Engineer: The target is a PTS EIIB type-2 domain-containing protein from the Terrabacteria group: MSQTILVACGTGVATSTHVATALTARLKERGLAVQTKQCRVQDITANLAGVSLVVSTAAAPDSLPVPVLSGVPLLTGIGADDLVDSAESILREKS

The starting nanobody, numbered sequentially along its chain, is: EVQLVESGGGVVQPGGSLRLSCVASRISSSIYAMAWYRQTPGNQRDWLATIAKSGSAVYADSVKGRFTVSRDNAKNTVYLQMNSLRPEDTALYYCRDQIYNYWGQGTLVTVSS

All structures and binding effects here are computed predictions, not laboratory measurements.

Up, down or flat: how does the candidate with binder mutations p.Val58Phe and p.Gln98Ala affect binding?

Analyst: Sharply down, as predicted. Binder Val58 in CDR2 rests against target Ile78, while Gln98 in CDR3 grazes target Ser70 and Pro73. The candidate has no reliable placement, so the loss can't be assigned to either the added ring or the shortened side chain.

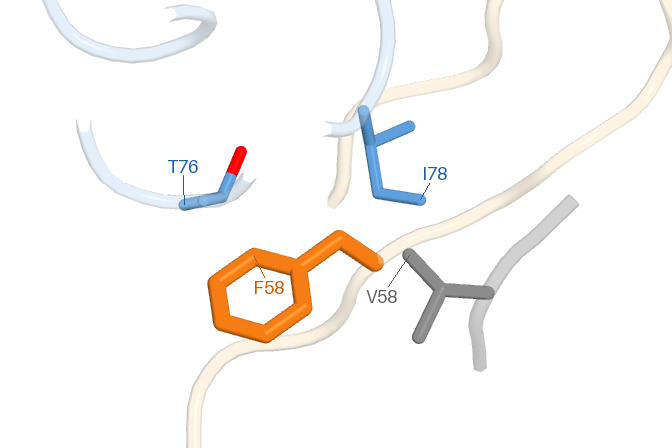
Binder p.Val58Phe near target Thr76 and Ile78, with the old side chain gray, the new one orange and target residues blue. Throughout, dashed lines are the polar contacts of just the one model drawn; the discussion ignores those that don't recur across predictions.

Engineer: How would p.Ala52Val change the interaction?

Analyst: It is predicted to weaken it greatly. Binder Ala52 in CDR2 lightly touches target Ile78, Gly79 and Asp82, where a loop leads into a helix. With valine the binding arrangement becomes uncertain, and the contacts don't explain why.

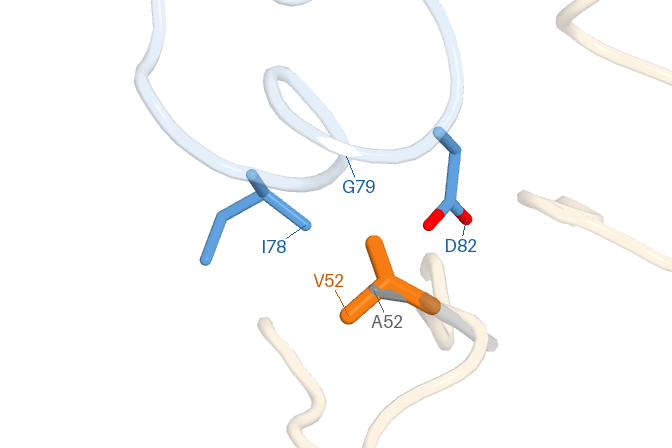
Binder p.Ala52Val laid onto the earlier pose, beside target Ile78, Gly79 and Asp82.

Engineer: How does a candidate with p.Tyr32Phe, p.Thr50Ile and p.Ser56Trp fare against the reference, our best design so far?

Analyst: Far worse, by prediction. Binder Tyr32 in CDR1 lies against target Asp82 and Asp85; in CDR2, Thr50 leans on target Ile78 and binder Ser56 skims it. Each mutation removes a hydroxyl and adds hydrophobic character, but no dependable complex emerges to show which matters.

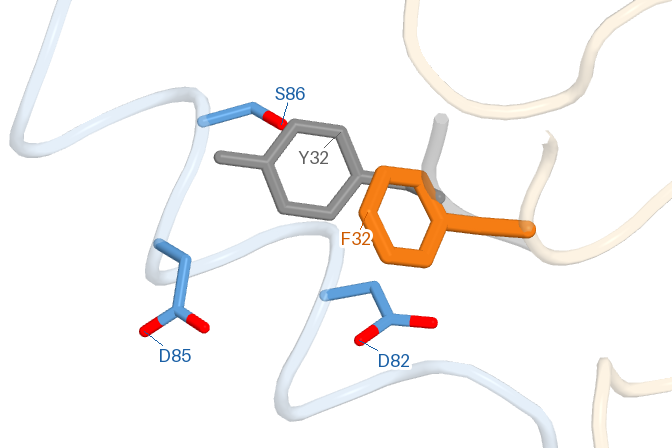
Binder p.Tyr32Phe with target Asp82, Asp85 and Ser86.

Engineer: What's your best estimate for p.Tyr32Val, p.Ile99Tyr and p.Asn101His: is binding strengthened, weakened or preserved?

Analyst: Greatly weakened, by this estimate. Binder Ile99 in CDR3 forms a backbone-to-backbone hydrogen bond with target Ser70 and nestles against target Asp82 and Leu83. Binder Asn101 only brushes that serine. Tyrosine might be too bulky at 99, but the placement is unresolved and either other mutation could be responsible.

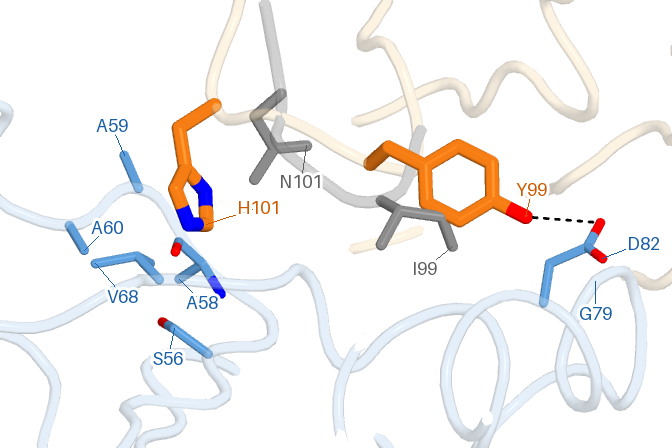
Binder p.Ile99Tyr and p.Asn101His with target residues including Ser56, Val68, Gly79 and Asp82.

Engineer: Does p.Lys53Ser send binding up, down or leave it flat?

Analyst: Down, in the prediction. Binder Lys53 in CDR2 has a backbone hydrogen bond to target Asp82, and the serine version can't be placed with confidence. Losing a positive charge near an acidic residue may contribute.

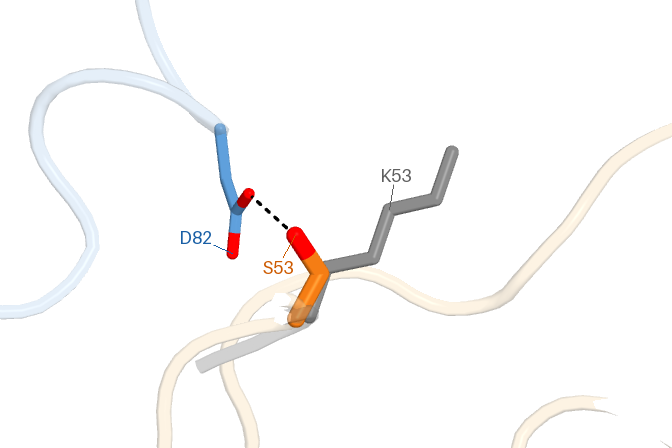
Binder p.Lys53Ser beside target Asp82.

Engineer: How would p.Ala52Leu, p.Ser56Arg and p.Val58Gly change the interaction?

Analyst: They are expected to weaken it severely. All three binder positions border target Ile78. Glycine removes the side chain that covered it, while leucine and arginine add bulk nearby. Any of these could hurt, and the new geometry is too uncertain to choose among them.

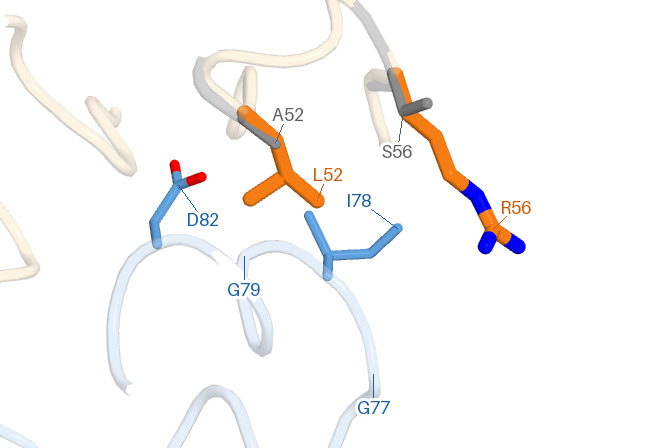
Binder p.Ala52Leu and p.Ser56Arg laid onto the earlier pose, near target Gly77, Ile78, Gly79 and Asp82.

Engineer: How does p.Asn101Met fare against the reference?

Analyst: It is predicted to fare better. Where binder Asn101 just reached target Ser70, methionine lies along Val68, Leu69 and Ser70 of that target strand. Binder Tyr100 also gains contact with target Ile90. A flexible, nonpolar side chain probably suits this hydrophobic stretch better than a short amide. This candidate replaces the starting design as the reference.

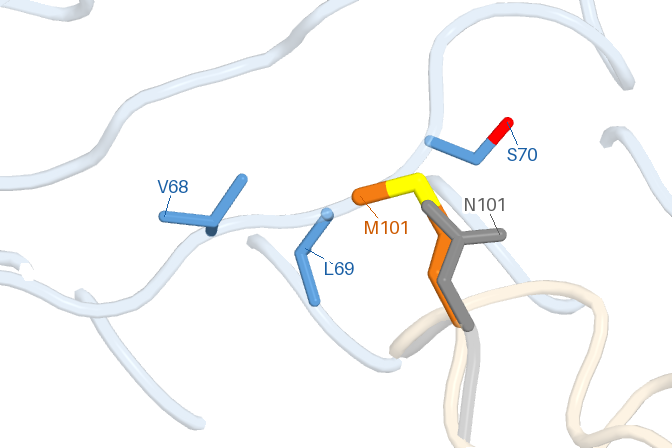
Binder p.Asn101Met with target Val68, Leu69 and Ser70.

Engineer: Would you estimate that adding p.Tyr32Ser, p.Ala52Val and p.Lys53Ser strengthens, weakens or preserves binding?

Analyst: Weakens it greatly, by this estimate. In the reference, binder Tyr32 covers target Asp82, Asp85 and Ser86. Serine could hardly span that surface, but without a trustworthy structure its effect can't be separated from the CDR2 mutations.

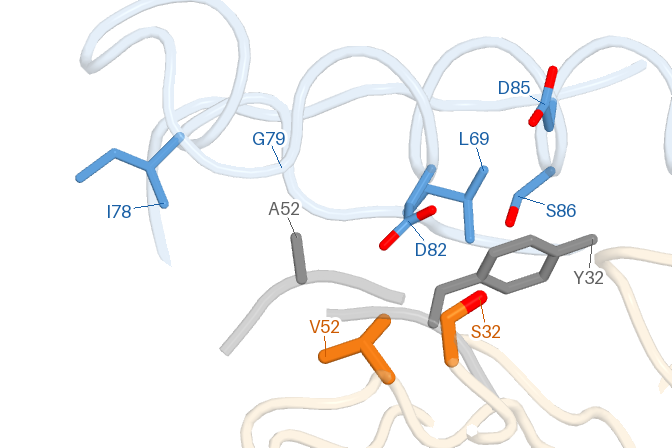
Binder p.Tyr32Ser and p.Ala52Val with target Leu69, Ile78, Gly79, Asp82, Asp85 and Ser86.

Engineer: Up, down or flat for p.Ala52Val alone, now that the binder has Met101?

Analyst: Predicted binding goes far down. Alanine's light contacts with target Ile78, Gly79 and Asp82 again give way to an unsettled arrangement. Binder Met101 evidently isn't enough to make valine acceptable.

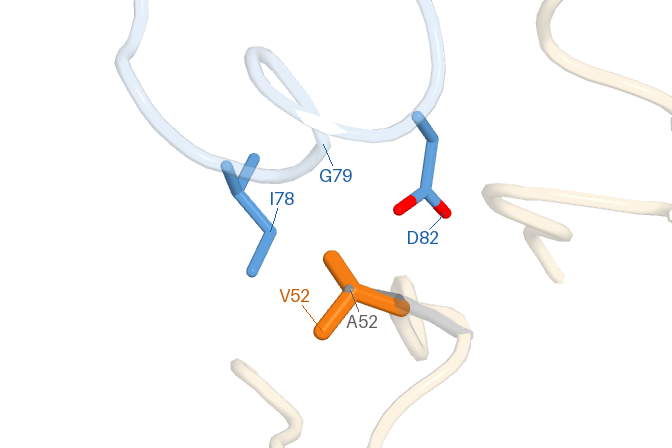
Binder p.Ala52Val superimposed on the earlier pose, with target Ile78, Gly79 and Asp82.

Engineer: How would p.Lys53Ser alone change this reference's interaction?

Analyst: It would weaken it, as modelled. Binder Ser53 keeps the backbone hydrogen bond to target Asp82 and adds another hydrogen bond to it. Those contacts don't explain the decline; perhaps the new bond fails to repay the lost charge attraction.

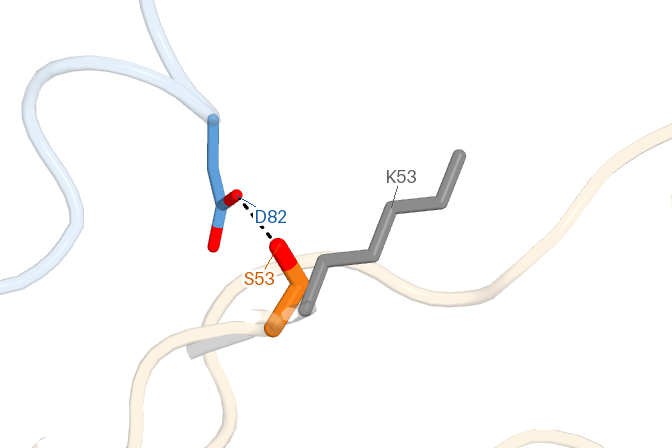
Binder p.Lys53Ser with target Asp82.

Engineer: How do p.Ala52Val and p.Lys53Ser fare together?

Analyst: Far worse than the reference, by prediction. The original binder residues meet the target around Ile78, Gly79 and Asp82, whereas the mutated pair yields no credible docking. Neither mutation compensates for the other here.

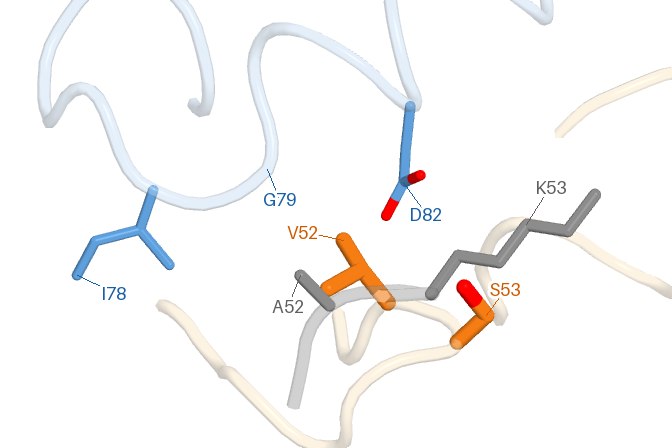
Binder p.Ala52Val and p.Lys53Ser near target Ile78, Gly79 and Asp82.

Engineer: What's your estimate for p.Ala52Val, p.Lys53Ser and p.Gln98Glu: stronger, weaker or preserved binding?

Analyst: Much stronger, by this estimate, and all three enter the reference. Binder Val52 keeps alanine's light contacts, Ser53 adds a hydrogen bond to target Asp82, and binder Tyr100 gains one to target Ser86.

Only p.Gln98Glu distinguishes this from the previous candidate, so it accounts for the turnaround in this background. Yet glutamate merely grazes target Ser70 and Pro73, as glutamine did, so its contacts don't explain the gain. It may favor a CDR3 shape that settles the whole interface. Whether it needs the other two mutations is untested.

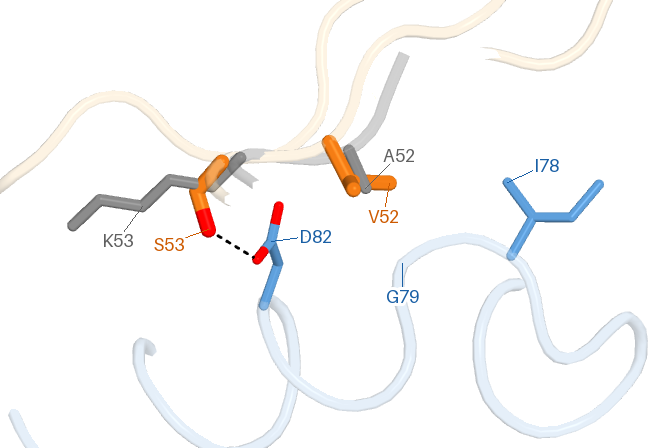
Binder p.Ala52Val and p.Lys53Ser with target Ile78, Gly79 and Asp82.

Engineer: Up, down or flat with p.Glu98Tyr?

Analyst: Steeply down, as computed. Binder Glu98 has only glancing contact with target Ser70 and Pro73, but tyrosine leaves the complex poorly defined. Lost charge or added bulk could be the cause. A position can matter even when it hardly touches the target.

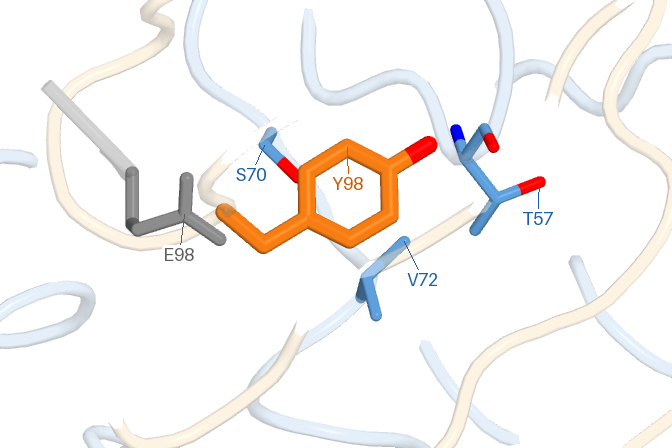
Binder p.Glu98Tyr with target Thr57, Ser70 and Val72.

Engineer: How would p.Tyr32Thr and p.Tyr100Trp change the interaction?

Analyst: They are predicted to strengthen it, and both join the reference. Binder Tyr100 contacted target Leu69 and hydrogen-bonded to target Ser86; tryptophan gives up that bond and spreads across target Pro67, Leu69 and Ile90. Binder Thr32 only skims target Asp82 and Ser86, where tyrosine sat firmly.

Elsewhere, binder Met101 gains packing against target Val68, and binder Ala33 loses its backbone hydrogen bond to target Asp82. The larger ring's hydrophobic coverage may outweigh the losses, though neither mutation is tested alone.

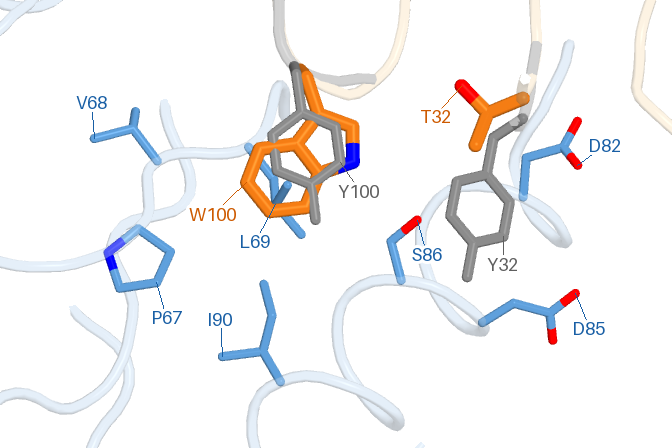
Binder p.Tyr100Trp and p.Tyr32Thr with target residues including Pro67, Leu69, Asp82, Ser86 and Ile90.

Engineer: How does the candidate with p.Ala33Leu and p.Ile99Met fare?

Analyst: Far worse than the reference, in the prediction. Binder Ala33 in CDR1 sits against target Asp82, while leucine meets target Pro73 and Gly79 instead. Binder Met99 retains isoleucine's contacts and also reaches target Leu69 and Ser86, but binder Met101 loses its contact with that leucine. The larger or longer side chains may disturb their neighbors' fit, though the blame can't be divided.

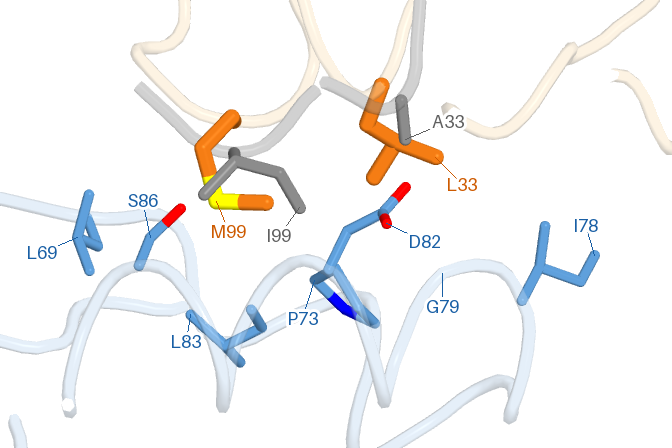
Binder p.Ile99Met and p.Ala33Leu with target residues including Leu69, Pro73, Gly79, Asp82, Leu83 and Ser86.

Engineer: By your best estimate, do p.Thr32Leu, p.Val52Lys and p.Met101Ser strengthen, weaken or preserve binding?

Analyst: They weaken it greatly, by this estimate, and no convincing placement remains. Serine is probably too small and polar to replace binder Met101 along target Val68, Leu69 and Ser70. The mutations at the lightly contacting binder positions 32 and 52 could also contribute.

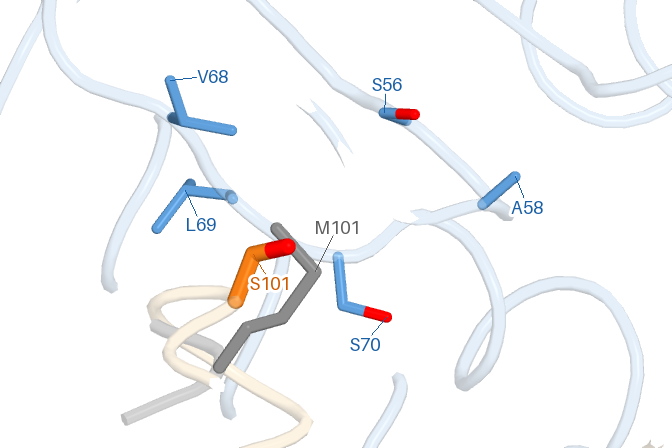
Binder p.Met101Ser with target Ser56, Ala58, Val68, Leu69 and Ser70.

Engineer: Which design is best overall?

Analyst: The one carrying p.Tyr32Thr, p.Ala52Val, p.Lys53Ser, p.Gln98Glu, p.Tyr100Trp and p.Asn101Met. It has a confidently modelled interface and is predicted to bind far better than the start: EVQLVESGGGVVQPGGSLRLSCVASRISSSITAMAWYRQTPGNQRDWLATIVSSGSAVYADSVKGRFTVSRDNAKNTVYLQMNSLRPEDTALYYCRDEIWMYWGQGTLVTVSS

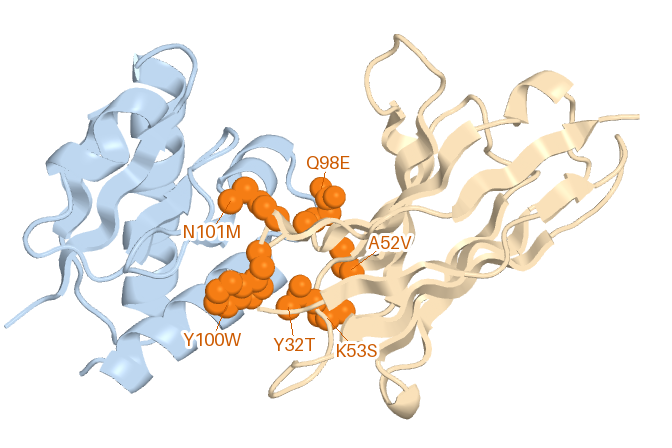
The whole final complex, with the target pale blue, the binder pale orange and side chains that differ from the start as orange spheres.

Engineer: What does this target want from a binder?

Analyst: The predictions favor a hydrophobic CDR3 segment. Binder Ile99 pairs its backbone with target Ser70 and fits against the helix at Asp82 and Leu83. A large aromatic, binder Trp100, covers target Pro67, Leu69 and Ile90, while flexible binder Met101 follows the target strand from Val68 to Ser70.

Around these, they favor small residues at target Asp82, with binder Ala33 packing and Ser53 hydrogen-bonding, and compact binder Thr50 and Val58 against target Ile78. Context matters: binder Val52 and Ser53 succeed only alongside Glu98.

They disfavor tyrosine at binder position 98, and combinations that lengthen 33 and 99, put long side chains at 52, replace Val58 or shorten Met101, although those effects aren't isolated. An extra contact or hydrogen bond doesn't by itself ensure better predicted binding.